Redesigning a 79-residue minibinder against a bacterial pyrophosphokinase, one mutant at a time

The target is 2-amino-4-hydroxy-6-hydroxymethyldihydropteridine pyrophosphokinase from bacteria, an enzyme of folate biosynthesis.

Target sequence: MASALIALGGNVGDVRATFVQAIAEICRRADATLVARSSDYMTPPWGEVQQPPFVNACIAVETAVAPHPLLAILHDVERLFGRDRARETRWGPRTLDLDLIAYDDVTLDTPDLTLPHPRLFERGFVLVPLAEIVPERRIAGRRVEEALGAVSRDGIQPLPSAE

Starting binder: MSEFERELEELIDYIREALSDATDEELEELREYIRKNLTLKQLRSLSRRVRRARSPEQIDEVLRESYKAVAHGDEDFFR

The predicted pose of the binder on its target:
């Protein structure tokens, strides 16, 4: 069993409902146990950009599925929700974005997968939800909580609980 | 043809050859996105990232990441 950290994002449709369904699909397809799930966070668009705000979250799961098959499952789940309607484009606005952030302490640099995720430490919209669930986890030698202190998180706000 | 437009078309041509499943419609949407949202400096940065990609899947990832970077105001992506 390995610990995988996965980031979720989206800015098209009912993103929070999509996250609920996507997490269930990830766990079912990867035969994974959900260990932790962050709050959903809203990230406002920057400056001149005329896109809807992103919603972001992170999860921690335990799975026996190896990194590349797990990435394939994440892509399949993206496609399951990303086929929805005229509003999604190949590279643009997304119903669902899934990123594999870390898989135990594995370091990979293959054409299809870099682990840990190469831009993790530059992204407040990933580090904020990640720090909620694994603040003391070390990724590439840096504690998540300390890495969060080094990035801007201006405008990133938790959304209210669905309860 | 402006320097921006020449470099944009060079990037689009590269992507067409590297992503054999990319449709003309997808490439036109990418052109319009780049024209609306990127400076010449950012276009050059994106082009370098696309050309360093080692697979069609990495090209897709780089392009998706550029959209995400613009939407989140991630200027570091374009350095």
């Amino acid at each position: 069993m390995a610990s995988a950290l996965i980031a979720l994002g989206g800015n098209v449709g009912d993103v929070r409902a999509t996250f609920v369904q996507a997490i269930a699909e990830i766990c079912r397809r990867a035969d994974a146990t959900l260990v932790a799930r962050s709050s959903d966070y809203m990230t406002p668009p920057w400056g001149e950009v005329q896109q809807p705000p992103f919603v972001n979250a992170c999860i921690a799961v335990e799975t026996a599925v190896a990194p590349h098959p797990l990435l394939a499952i994440l892509h399949d789940v993206e496609r399951l929700f990303g086929r929805d309607r005229a509003r999604e484009t190949r590279w643009g606005p997304r119903t669902l974005d899934l990123d594999l952030i870390a898989y135990d302490d594995v370091t990979l640099d293959t054409p299809d997968l870099t682990l840990p995720h190469p831009r993790l430490f530059e992204r407040g919209f990933v580090l904020v939800p990640l720090a909620e669930i694994v603040p003391e986890r070390r990724i590439a030698g840096r504690r998540v909580e300390e890495a969060l202190g080094a990035v801007s998180r201006d405008g990133i706000q938790p959304l209210p609980s669905a309860e | 043809m402006s320097e921006f437009e020449r470099e944009l078309e060079e990037l689009i041509d590269y992507i067409r050859e590297a992503l054999s499943d990319a449709t003309d419609e997808e490439l036109e949407e990418l052109r319009e996105y780049i024209r609306k949202n990127l400076t010449l400096k950012q276009l050059r940065s994106l082009s370098r990232r696309v050309r360093r990609a080692r697979s069609p899947e990495q090209i897709d990832e780089v392009l998706r990441e550029s959209y995400k970077a613009v939407a989140h105001g991630d200027e570091d992506f374009f350095r």

Every complex here is a computer model and every ranking comes from scoring those models; nothing was measured, so whether any of these designs really binds is unknown.

The first mutant carries one swap, L to E at position 19 of the binder. L19 sits in a loop and makes only slight contact with the target's R90 and W91. The mutant is predicted to be neutral, so the starting design remains the running best. In the model, E19 forms a salt bridge with R90, and binder residues I15, L27 and D60 now lie against W91. A likely reason for the flat result is redundancy: the binder's D21 and E26 already pair with R90, so a third acid may add little.

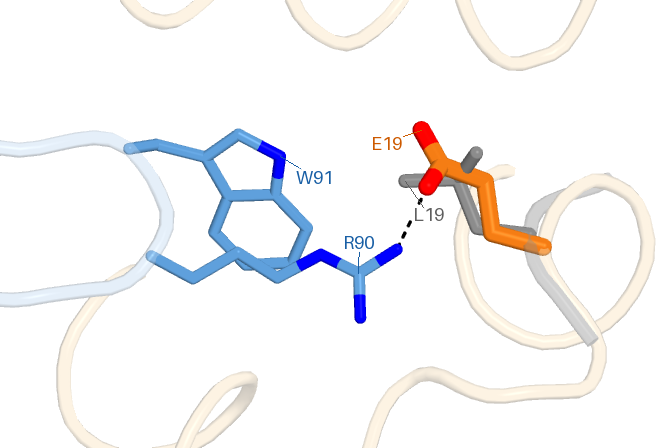
Close-up of L19E, with the old side chain gray, the new one orange and the target's R90 and W91 in blue. Only one of the repeated predictions is pictured each time, with dashes for its possible hydrogen bonds; some don't hold up in repeat predictions, and the text doesn't count them.

Next, E to D at position 9, in the binder's first helix. E9 has no lasting contact with the target. Predicted affinity is essentially unchanged, and the running best stays put. D9 has no lasting contact either. The swap keeps the charge and shortens the side chain slightly, at a place that doesn't seem to take part in the interface.

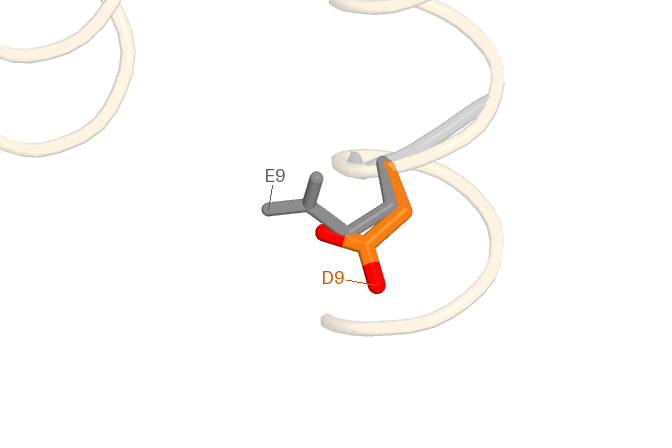
Close-up of E9D, where no target residue is close enough to be drawn.

The third mutant has G to W at position 73, in the loop after the binder's fourth helix. G73 has no side chain and only brushes the target's W46. With tryptophan there, the mutant ranks worse than the starting design, which is kept. The model no longer places this part of the binder with any certainty, so there are no new contacts to interpret. The sheer size of tryptophan in a spot that held glycine is a plausible culprit, but that is a guess.

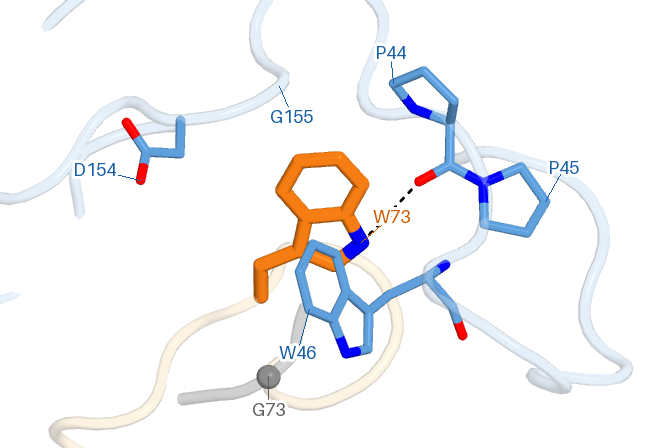
Close-up of G73W with the target's P44, P45, W46, D154 and G155.

Now R to K at position 64, in the fourth helix. R64 lies against the target's W91 and R94, and its positive charge sits close to that of R94. The mutant comes out level with the running best, which doesn't change. K64 still touches W91 and still puts a positive charge near R94. Since the swap trades one long cationic side chain for another, an even result is unsurprising.

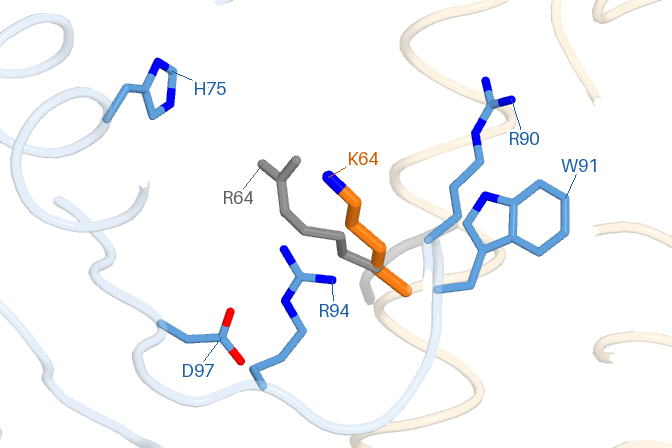
Close-up of R64K with the target's H75, R90, W91, R94 and D97.

At position 75, in the loop near the binder's C-terminus, E is swapped to Q. E75 rests against the target's W46. This one is also predicted to be neutral, and the starting design carries on. Q75 keeps the contact with W46, while the binder's K36 picks up a contact with the target's Q50. The side chains are nearly the same size, and the charge of E75 had no basic partner in the model, which may be why losing it costs nothing.

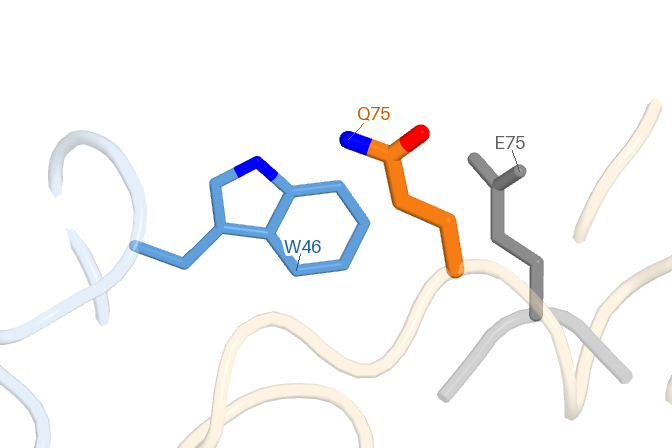
Close-up of E75Q with the target's W46.

Then E to D at position 65, in the fourth helix. E65 forms a salt bridge with the target's R123 but also sits near the acidic D99. Shortening it leaves the ranking about where it was, and the running best is unchanged. D65 pairs with both R119 and R123 and touches R119. Meanwhile the binder's D74 loses its own salt bridge with R119, and Y67 loses its contact with P93. The gains and losses may simply cancel.

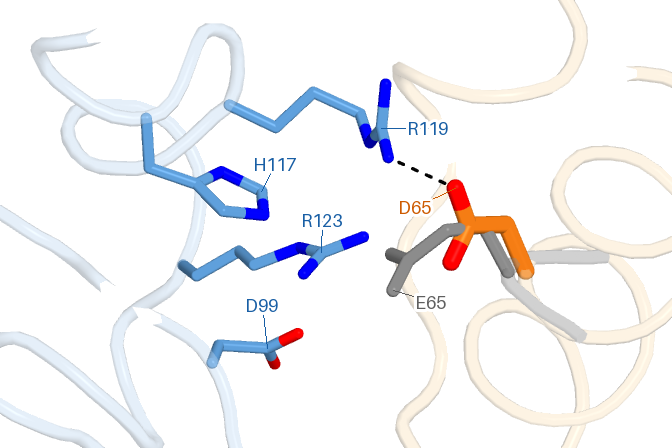
Close-up of E65D with the target's D99, H117, R119 and R123.

The same kind of swap, E to D, is made at position 29 in the second helix. E29 has only a light contact with the target's T89. The mutant ranks alongside the running best and does not replace it. D29 touches T89 just as lightly. Farther away, the binder's F77 loses its contact with R119, and R49 no longer sits near that arginine; the swap itself does not explain either change. A similar acid with a similarly weak contact is a reasonable match for a neutral prediction.

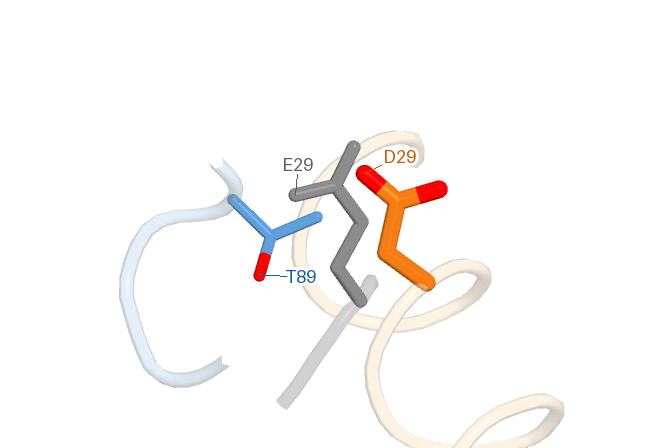
Close-up of E29D with the target's T89.

The next mutant combines three swaps: D to E at position 21, E to L at position 26 and F to Q at position 77. D21 and E26 both form salt bridges with the target's R90, E26 also lies against R90 and W91, and F77 rests on R119. Together the swaps are predicted to be deleterious, and the starting design is retained. The interface can't be modelled with confidence, so no new contacts can be read. Losing the acid at 26, opposite an arginine, is one possible cause, but nothing here separates the three.

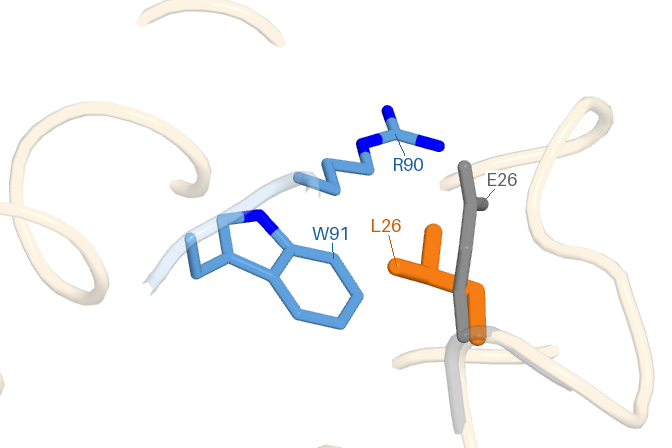
Close-up of E26L, with the variant laid onto the earlier design's pose and the target's R90 and W91 drawn.

Position 58, near the start of the fourth helix, goes from Q to P. The side chain of Q58 hydrogen-bonds to the backbone of the target's P111 and also lies against that residue. The mutant scores about level with the running best, which stays as it was. P58 has no lasting contact with the target, and the binder's Y67 loses its touch on P93. Proline can't replace the lost side-chain hydrogen bond, so that bond probably counts for little in the prediction.

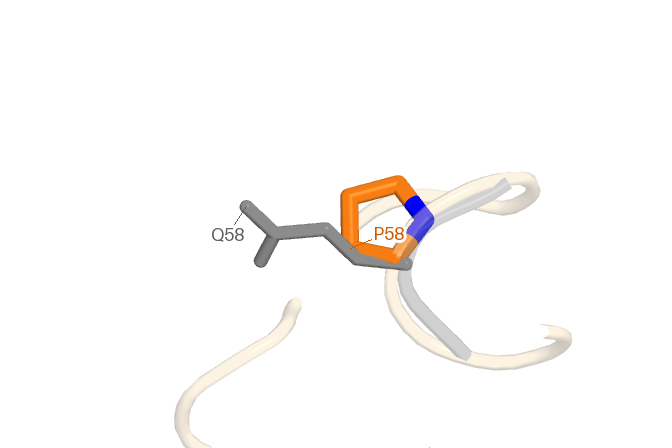
Close-up of Q58P, with the old binder laid onto the new pose and no target residue close enough to be drawn.

Another triple follows: L to D at position 30, Q to E at position 58 and D to Q at position 60. L30 packs against the target's W91, Q58 holds P111 as described, and D60 forms a salt bridge with R90 and a hydrogen bond with W91. This mutant ranks lower than the starting design, which is kept again. No trustworthy pose comes out, so the new side chains can't be placed. Putting a charge where leucine met tryptophan, and removing one that faced an arginine, both look unfavorable, but their shares can't be told apart.

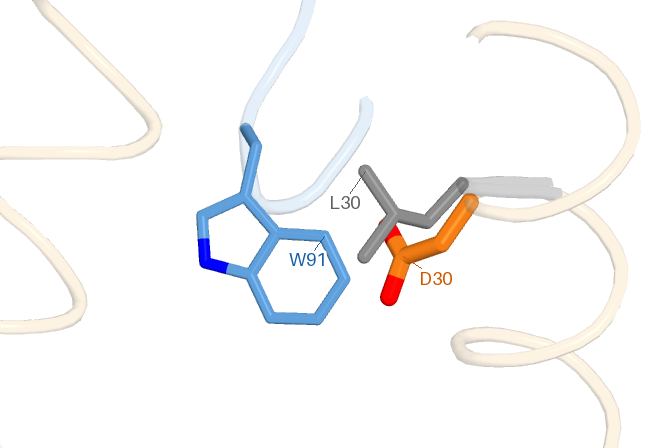
Close-up of L30D, with the variant laid onto the earlier design's pose and the target's W91 drawn.

At position 61, in the fourth helix, E is swapped to N. E61 has no lasting contact with the target. The swap is predicted to make no real difference, so the running best stands. N61 makes no lasting contact either. Removing the negative charge, by itself, seems to change little here.

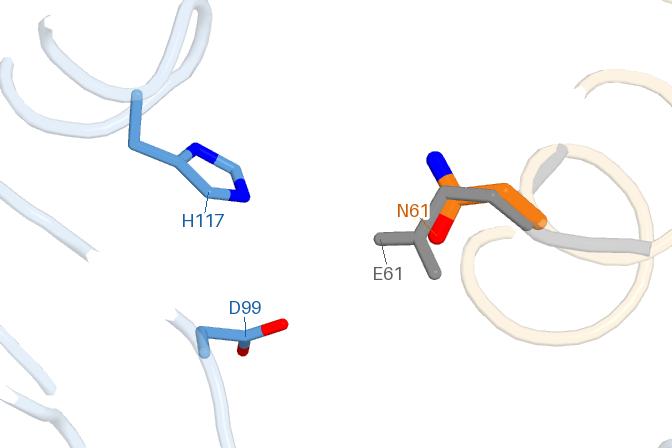
Close-up of E61N with the target's D99 and H117.

Next is A to Y at position 71, toward the end of the fourth helix. A71 is small and touches only the target's F54. The mutant ranks far better than the starting design and becomes the running best. The side chain of Y71 hydrogen-bonds to the backbone of T43 and F54 and packs against T43, P44, P45, Q51, P53 and F54, while the residue's own backbone bonds to that of W46. Nearby, the binder's Y67 gains hydrogen bonds to N11 and Q51. The probable reason is that a large aromatic side chain with a hydroxyl can use a surface that alanine barely reached.

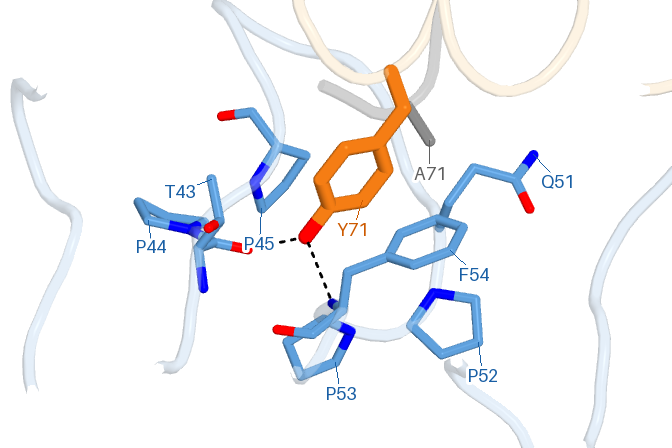
Close-up of A71Y with the target's T43, P44, P45, Q51, P52, P53 and F54.

On that new background, L goes to K at position 27, in the second helix. L27 now packs against the target's W91. The mutant ranks worse, and the Y71 design remains the running best. K27 hardly meets W91, and Y67 shifts, touching W91 again but losing its hydrogen bonds to N11 and Q51. A charged, flexible lysine is likely a poorer partner than leucine for the tryptophan ring.

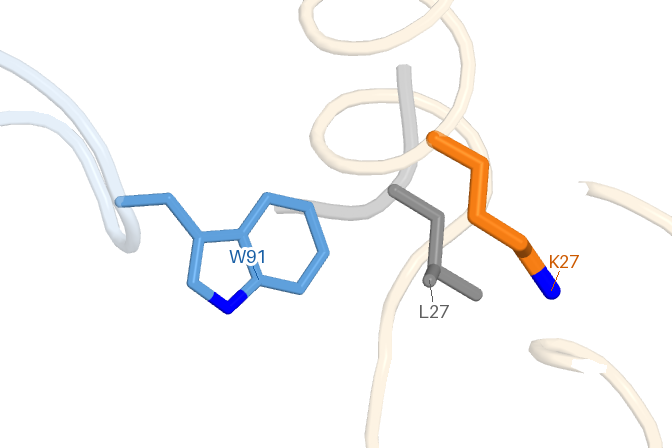
Close-up of L27K with the target's W91.

Position 64 comes up again, this time as R to F. R64 still lies against the target's W91 and R94, with its charge close to that of R94. Predicted affinity increases, and this mutant becomes the running best. F64 packs on R94 and D97. The lysine tried earlier kept the positive charge and was neutral; phenylalanine removes it and still offers a broad surface, which may be what helps beside an arginine.

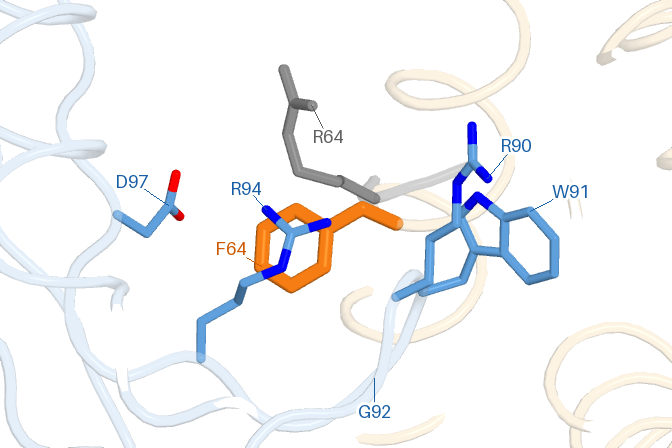
Close-up of R64F with the target's R90, W91, G92, R94 and D97.

Then Y to L at position 67, in the middle of the fourth helix. Y67 hydrogen-bonds to the target's N11 and Q51 and packs on Q51, F54, G92 and P93. The mutant ranks far worse, so the F64 design is kept. The modelled interface is no longer reliable, and L67 can't be assigned contacts. Leucine is greasy but has neither a hydroxyl nor a ring, so it could not make those hydrogen bonds, which probably explains much of the drop.

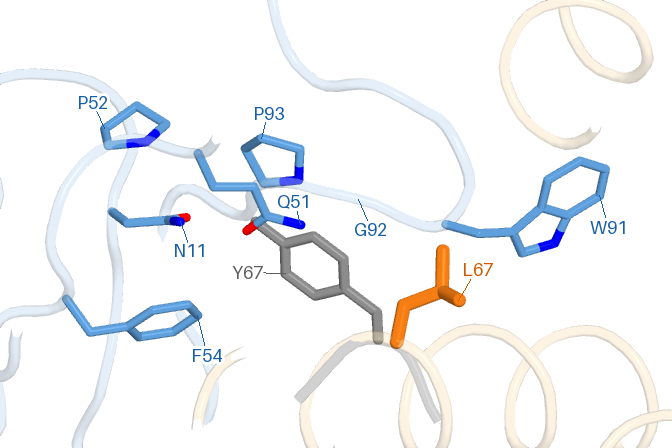
Close-up of Y67L with the target's N11, Q51, P52, F54, W91, G92 and P93.

Three swaps in the fourth helix come together next: E to Y at position 57, E to R at position 61 and V to I at position 62. None of the three old residues has a lasting contact with the target. The mutant scores above the F64 design and takes over as the running best. Y57 hydrogen-bonds to H75 and packs on H75 and D112. R61 forms salt bridges with D97 and D99, though it also sits near the positive R94. I62 still touches nothing lasting. An arginine facing two aspartates is sensible chemistry, but the gain belongs to the set, as no single swap was isolated.

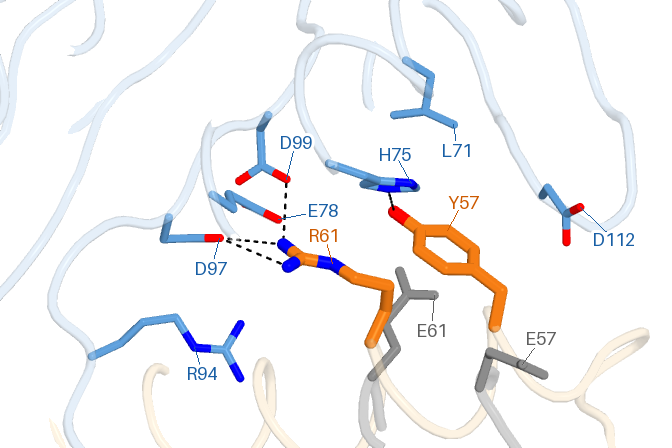
Close-up of E61R and E57Y with the target's L71, H75, E78, R94, D97, D99 and D112.

Position 58 returns as Q to L. Q58 still hydrogen-bonds to the backbone of the target's P111 and packs on it. The mutant is predicted to be neutral, and the running best does not change. L58 only grazes P111. As with proline, losing the hydrogen bond costs nothing visible, which suggests this contact is dispensable in the model.

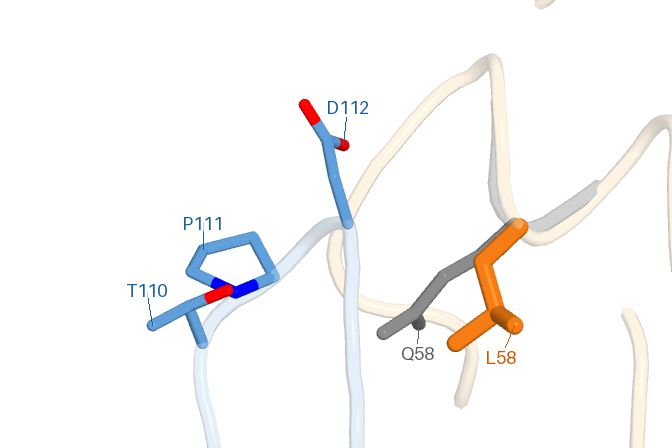
Close-up of Q58L with the target's T110, P111 and D112.

That was the last mutant. The overall best is the design with Y57, R61, I62, F64 and Y71, predicted to be far better than the starting binder.

Final binder: MSEFERELEELIDYIREALSDATDEELEELREYIRKNLTLKQLRSLSRRVRRARSPYQIDRILFESYKAVYHGDEDFFR

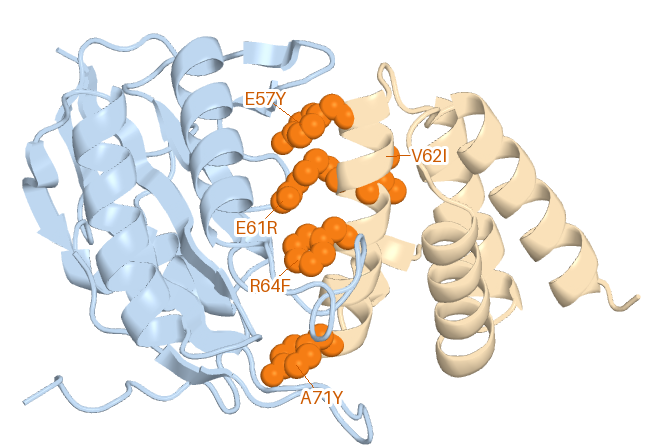
The whole final complex, with the target pale blue, the binder pale orange and the side chains that differ from the start shown as orange spheres.

So what does this target want from a binder? The predictions favor a fourth helix that carries most of the interface. Position 71 wants a large aromatic with a hydroxyl, tyrosine, against the T43 to F54 stretch. Position 67 should stay tyrosine, since leucine is predicted to be very costly. Position 64 favors an uncharged aromatic near R94 over a basic residue. Around W91, keep position 27 greasy; position 30 probably wants the same, though its only test came within a triple. Arginine at 61, facing D97 and D99, and tyrosine at 57, by H75, look promising as a set, not as proven individual gains. Acids at 21, 26 and 60 suit the basic R90, but they too were only changed in groups.

Avoid tryptophan at 73, and be wary of placing charge against W91. Positions 9, 19, 29, 58, 65 and 75 tolerated the single swaps tried, so they are predicted to offer freedom rather than improvement.